# Mutating a minibinder against an acyl carrier protein

The target is an acyl carrier protein from Amycolatopsis magusensis, possibly one domain of a longer chain. The site is a mostly helical surface where hydrophobic side chains lie among charged ones.

Target sequence: MEKSTLADPREAEHLAEIADIVADLLSTTPERAAAAEDLLADFGIDSLVLIELFIRLERRYAVSISEDNITAVTSLRSVYEIVAERAGWLA

The 69-residue starting binder: SRSRRRFRHAIADYLARNGSPDPEEDAELAERALHLLEARGVDPDELLSELERSGDPRAVGREFDRRYA

Predicted structure:
Amino acid sequence: MEKSTLADPREAEHLAEIADIVADLLSTTPERAAAAEDLLADFGIDSLVLIELFIRLERRYAVSISEDNITAVTSLRSVYEIVAERAGWLA
Amino acid sequence: SRSRRRFRHAIADYLARNGSPDPEEDAELAERALHLLEARGVDPDELLSELERSGDPRAVGREFDRRYA
């Protein structure tokens, strides 16, 4: 009940923006980034690339993302959820 | 410290070889990565020694992950 009222009114726009950032970083398309079940495994990348992603997201959205979140990253959705919480998008 | 500067240089070199055009972003990444190593009690020189032995500068990310796996 309460969780269903905490939604980002611009979710689709934010997801698309984050997909573009991730795709640029991974030299792939937003569609492929969005389809990945595990970004690290599917693209053969390391945690340094995730720190770079966090830096780009922090600058784009004026938030702070702790590296403790590295282990939480799996899919594009999980990246969005990290940013949404820090940026206060869930109204 | 000297090991901290060597590590920052290795990260910057790794990022430049992967086509990153933003040295401010590279420097910030290197600093954050260094803080993670220090939080785990990892001496950056240990990681750098493995990279020198491997001869592969692209191993920076793999060796970083091995310390945090």

Structures and outcomes here are both computed rather than measured, so every statement about binding is a prediction from a modelled interface. Each mutant is made from the best design so far and compared with it. Mutations are always in the binder, and the residues they touch belong to the target.

## 1. L29I

Leu29, in binder helix 2, rests against the target's Leu48 and Ile51. Isoleucine leaves predicted binding about level, so the starting design stays.

Ile29 keeps Ile51 and trades Leu48 for Glu52 and Ile55, while binder Asp65 loses its packing against target Ser47. These changes may roughly cancel.

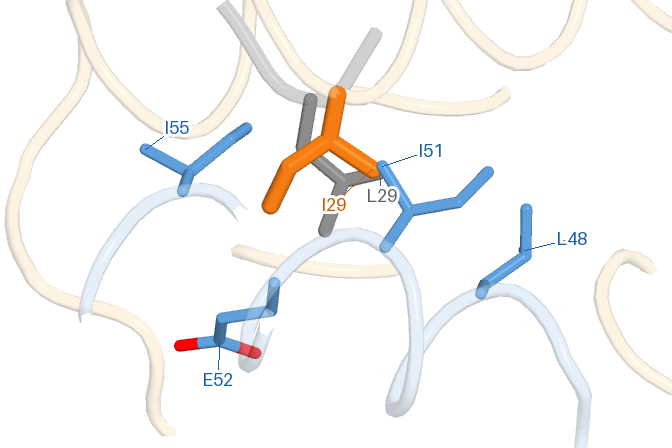
L29I, with the old side chain in gray, the new one in orange, and target Leu48, Ile51, Glu52 and Ile55 in blue. The close-ups each come from a single predicted structure, whose polar contacts are dashed; some don't hold up in repeat predictions, and the text doesn't count them.

## 2. E25D, R32A and L36A

In helix 2, Glu25 forms a salt bridge with Arg56 but lies near the like-charged Glu52, and Leu36 touches Glu67. Arg32 lies across Ile51, Ile55 and Glu67, forms salt bridges with Glu58 and Glu67, and hydrogen-bonds to the Ile65 backbone.

The result is a large predicted loss. The mutant has no reliable bound arrangement, so its contacts are unknown. Stripping away the well-connected arginine is a plausible cause, but the mutations cannot be separated.

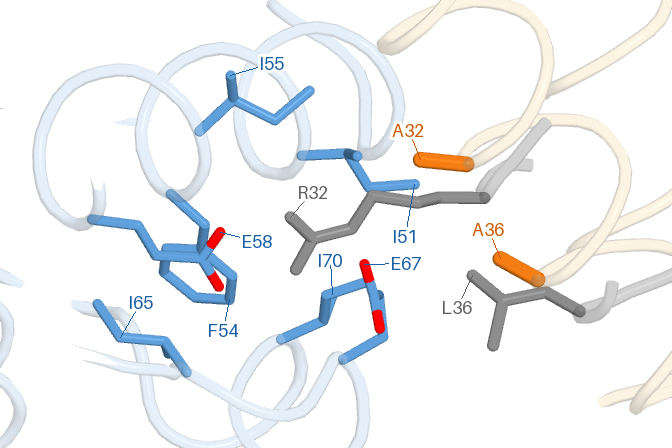
R32A and L36A laid onto the earlier design's pose, near target Ile51, Ile55, Glu58 and Glu67.

## 3. L29M

Leu29, beside target Leu48 and Ile51, now becomes methionine. This gives a predicted loss.

Met29 keeps both partners and adds Ile55, so the contacts alone don't explain it. Methionine is more flexible than leucine or isoleucine and may cost more to hold in place.

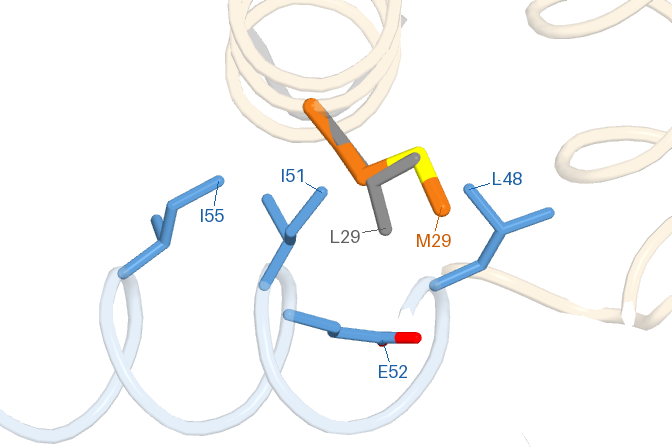
L29M beside target Leu48, Ile51, Glu52 and Ile55.

## 4. E28G and L36M

Glu28 in helix 2 leans on Ile55 and pairs with Arg59, though it also sits near Glu58. Leu36 touches Glu67. Replacing both brings a large predicted loss.

No trustworthy placement on the target emerges. Glycine removes the side chain and tends to destabilize helices, which makes E28G a reasonable but unproven suspect.

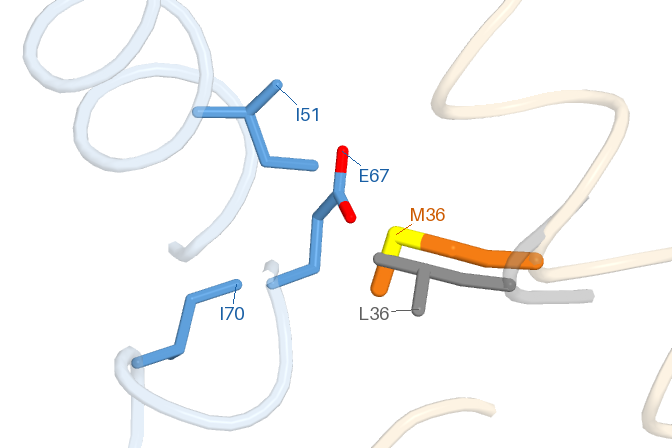
L36M with target Ile51, Glu67 and Ile70.

## 5. S20K and E25L

Ser20, in a binder loop, only grazes Glu52, while Glu25 sits near that same acid and pairs with Arg56. This mutant makes a predicted gain and becomes the best design so far.

Leu25 packs against Glu52 and Ile55, and Lys20 has no lasting partner. Binder Val60 now reaches target Leu48, and binder Tyr68 reaches Ser47 and Ile70. Swapping charge repulsion for hydrophobic packing probably outweighs the lost salt bridges from binder Glu25 and Glu28, although the lysine could also help near this acidic surface.

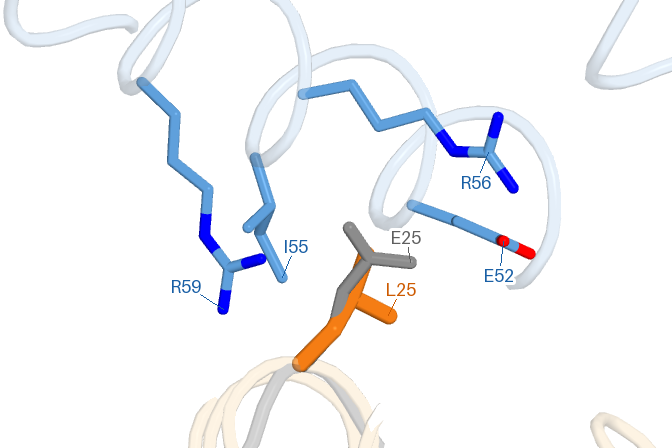
E25L among target Glu52, Ile55, Arg56 and Arg59.

## 6. L36Y, F64W and D65N

Leu36 touches Glu67. In helix 4, Phe64 covers Ser47, Leu48 and Ile51, while Asp65 sits against Asp46 and Ser47 and hydrogen-bonds to the serine's side chain and backbone. A large predicted loss follows.

Tyr36 adds Ile51 and Ile70, but Trp64 keeps only Ser47, and Asn65 loses the hydrogen bonds. Binder Arg32 also leaves Ile51, and binder Val60 leaves Leu48. The bulkier rings may disturb the fit, or the neutral amide may hold the serine poorly.

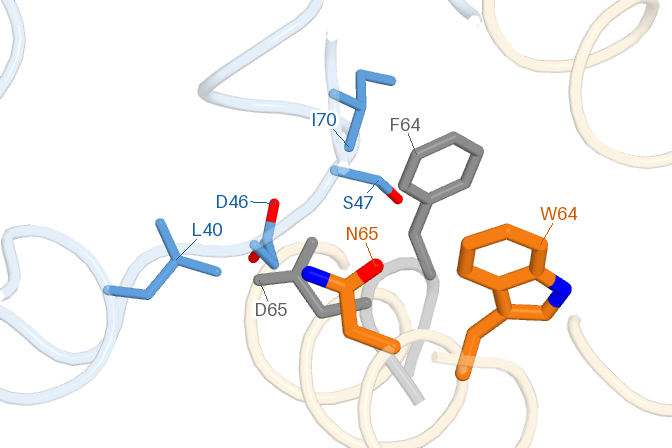
F64W and D65N, with the old binder laid onto the new pose, near target Leu40, Asp46, Ser47 and Ile70.

## 7. D65Y

Asp65, the hydrogen-bond partner of target Ser47, is now changed alone. The predicted loss is large.

Tyr65 contacts Leu40 instead, and binder Tyr68 comes away from Ser47 and Ile70. A small carboxylate can accept hydrogen bonds from both a hydroxyl and a backbone NH, a job that apparently neither tyrosine nor asparagine takes over here.

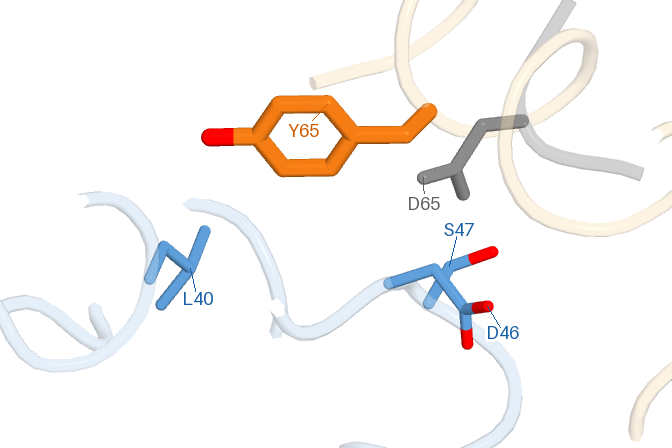
D65Y near target Leu40, Asp46 and Ser47.

## 8. Y68L

Tyr68, late in helix 4, lies against Ser47 and Ile70. Leucine yields a predicted gain and is carried forward with S20K and E25L.

Leu68 only brushes Ser47, while binder Tyr14 gains packing against target Asp46. Removing the ring may let the binder settle better elsewhere, since the local contacts offer no clear explanation.

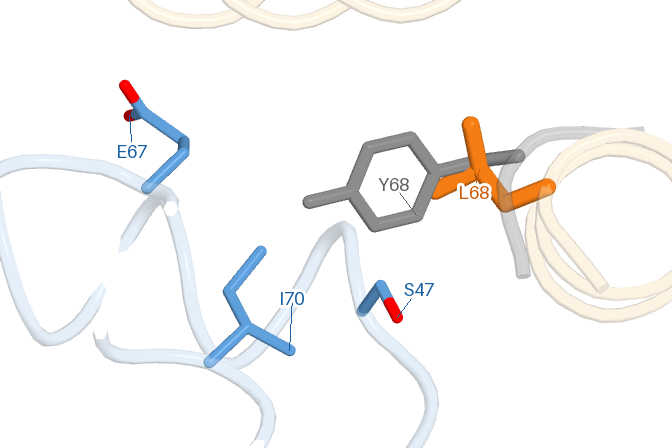
Y68L with target Ser47, Glu67 and Ile70.

## 9. E24Q and R32M

Glu24 in helix 2 scarcely reaches Arg59, whereas Arg32 engages Ile51, Ile55, Glu58, Glu67 and the Ile65 backbone. Together the mutations produce a large predicted loss.

Gln24 stays peripheral, and Met32 retains only Ile51. The likelier cause is R32M: methionine resembles arginine's hydrophobic stem but lacks the positive tip that pairs with the glutamates.

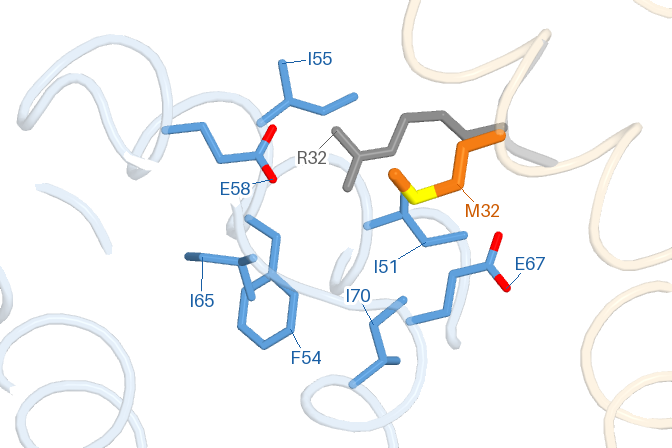
R32M facing target Ile51, Ile55, Glu58, Ile65 and Glu67.

## 10. L36R and G61N

Leu36 rests on Glu67, and Gly61 in helix 4 lies just within reach of Asp46 and Leu48. This pair shows a large predicted loss.

Arg36 merely skims Glu67, Asp68 and Ile70, forming no salt bridge. Asn61 contacts Leu48 and hydrogen-bonds to Asp46, but binder Tyr14 loses its hold on both, and binder Asp65 ends up near the charge of Asp46. The added side chain may crowd out a better arrangement.

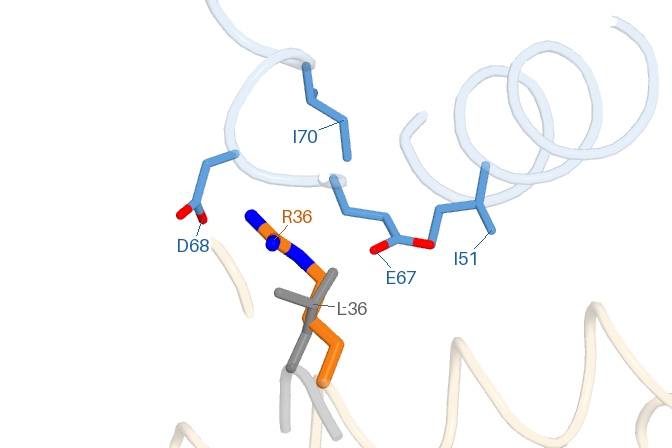
L36R near target Ile51, Glu67, Asp68 and Ile70.

## 11. L29I, L36M and A69L

At this stage Leu29 touches Ile51, Leu36 touches Glu67, and the terminal Ala69 has no regular partner. Predicted binding is essentially unchanged, and the mutant is set aside.

Ile29 adds Glu52, Met36 adds Ile51 and Ile70, and Leu69 grazes Ser47 and Thr71. Target Arg59 swaps binder Asp22 and Leu25 for Glu28, and binder Arg32 loses its hydrogen bond to Ile65. The extra packing seems to be offset by what is given up.

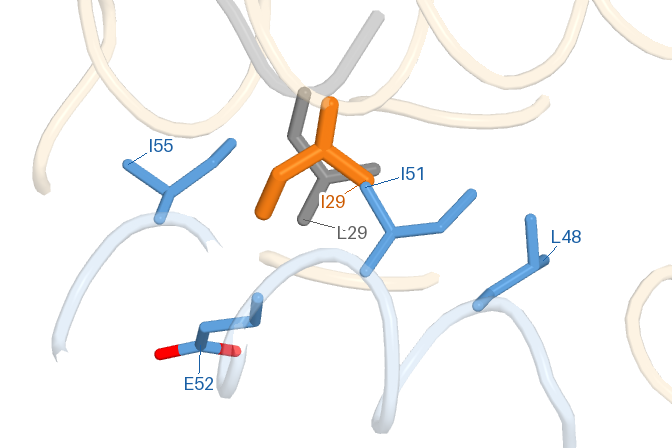
L29I with target Leu48, Ile51, Glu52 and Ile55.

## 12. L29I, L36M and E63I

Leu29 and Leu36 again start on Ile51 and Glu67 respectively, while Glu63 in helix 4 makes no consistent target contact. The combination delivers a predicted gain, and all three mutations are kept.

Ile29 spans Ile51, Glu52 and Ile55, and Met36 spans Ile51, Glu67 and Ile70. Target Arg59 again switches from binder Asp22 to Glu28, and the Ile65 hydrogen bond goes. Ile63 stays off the target, so contacts don't fully explain the difference from mutant 11. Removing a negative charge may help against an acidic target, but retaining Ala69 could matter too.

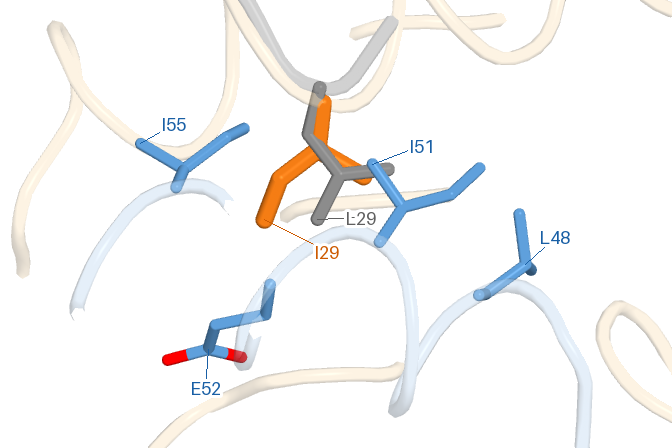
L29I against target Leu48, Ile51, Glu52 and Ile55.

## 13. I11P, L15M and E28D

In helix 1, Ile11 contacts Leu48, and Leu15 lightly touches Val49 and Glu52. Glu28 meets Ile55 and Arg59. The outcome is a predicted loss.

Pro11 leaves the target, Met15 only brushes Leu48, and Asp28 keeps Ile55 without the salt bridge. Binder Tyr14 also loses packing against Asp46. Proline may distort helix 1, and aspartate may be too short to reach Arg59.

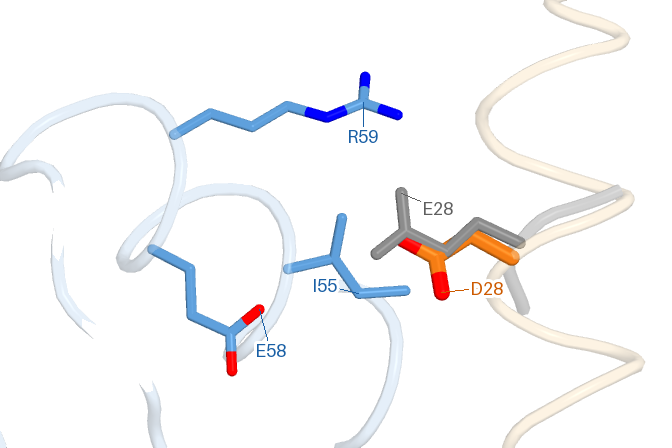
E28D beside target Ile55, Glu58 and Arg59.

## 14. A39S

Ala39 in helix 2 has no stable contact with the target. Serine is neutral for predicted binding and is not kept.

Ser39 finds no partner either, which probably explains why the added hydroxyl matters so little.

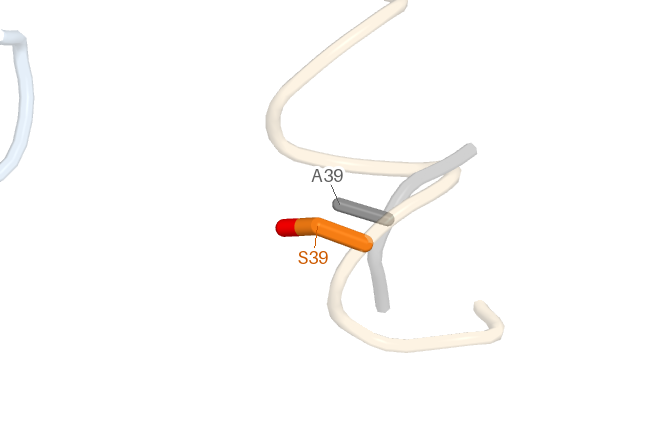
A39S, with no target residue close enough to be drawn.

## 15. Y14S, L25Q and R32L

Tyr14 in helix 1 hydrogen-bonds to Asp46 and lies against it and Leu48. Leu25 covers Glu52 and Ile55, and Arg32 crosses Ile51 and Ile55 to pair with Glu58 and Glu67. Changing all three causes a large predicted loss.

Ser14 loses contact, Gln25 keeps only Ile55, and Leu32 touches Ile51 and Ile70. A new salt bridge from binder Arg40 to target Glu67 apparently cannot compensate, and any of the three mutations could contribute.

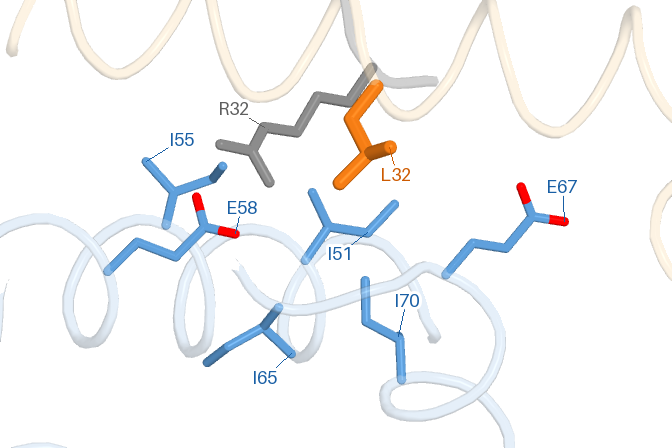
R32L among target Ile51, Ile55, Glu58, Glu67 and Ile70.

## 16. L15S

Leu15 in helix 1 makes only glancing contact with Val49 and Glu52. With serine there is no appreciable predicted change, so leucine stays.

Ser15 has no persistent partner, suggesting that the original contacts contribute little.

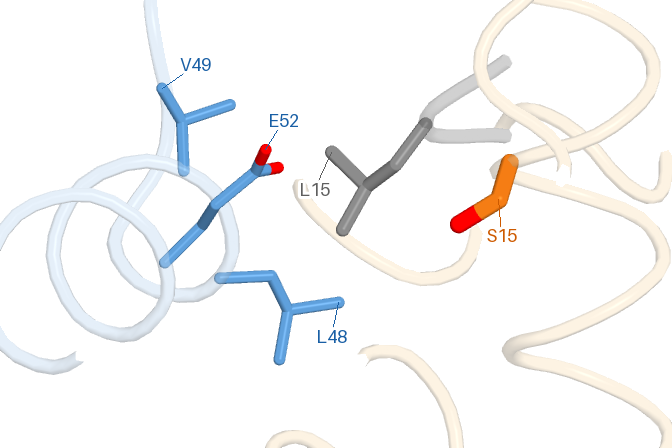
L15S near target Leu48, Val49 and Glu52.

## The final design and what the predictions favor

The best design overall is mutant 12, which carries S20K, E25L, L29I, L36M, E63I and Y68L. It shows a large predicted gain over the start, and its interface is modelled with confidence.

Final sequence: SRSRRRFRHAIADYLARNGKPDPELDAEIAERALHMLEARGVDPDELLSELERSGDPRAVGRIFDRRLA

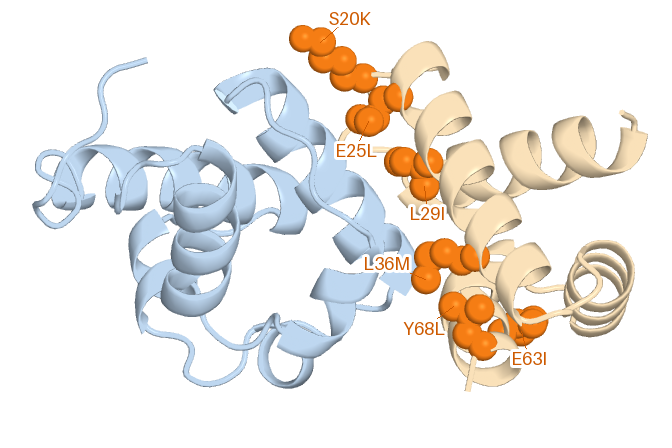
The final complex, with the target in pale blue, the binder in pale orange, and side chains that differ from the start as orange spheres.

Along binder helix 2, the predictions favor aliphatic or similarly hydrophobic side chains over target Ile51, Ile55 and Ile70. Leu25, Ile29 and Met36 fill that role, though each arrives in a combination. They also favor binder Arg32, whose stem covers the isoleucines while its tip pairs with target Glu58 and Glu67, and binder Glu28, which can reach target Arg59.

Around target Asp46, Ser47 and Leu48, the clearest preference is for binder Asp65 as a compact hydrogen-bond acceptor. Binder Tyr14 hydrogen-bonds to Asp46 and joins Ile11, Val60 and Phe64 in covering Leu48. At binder position 68, leucine is favored over tyrosine.

The predictions argue against tyrosine at binder position 65. With less certainty, because the mutations come in groups, they also argue against removing Arg32 or Tyr14, enlarging Gly61 or Phe64, placing arginine at position 36, and putting proline or glycine at contact positions in the helices.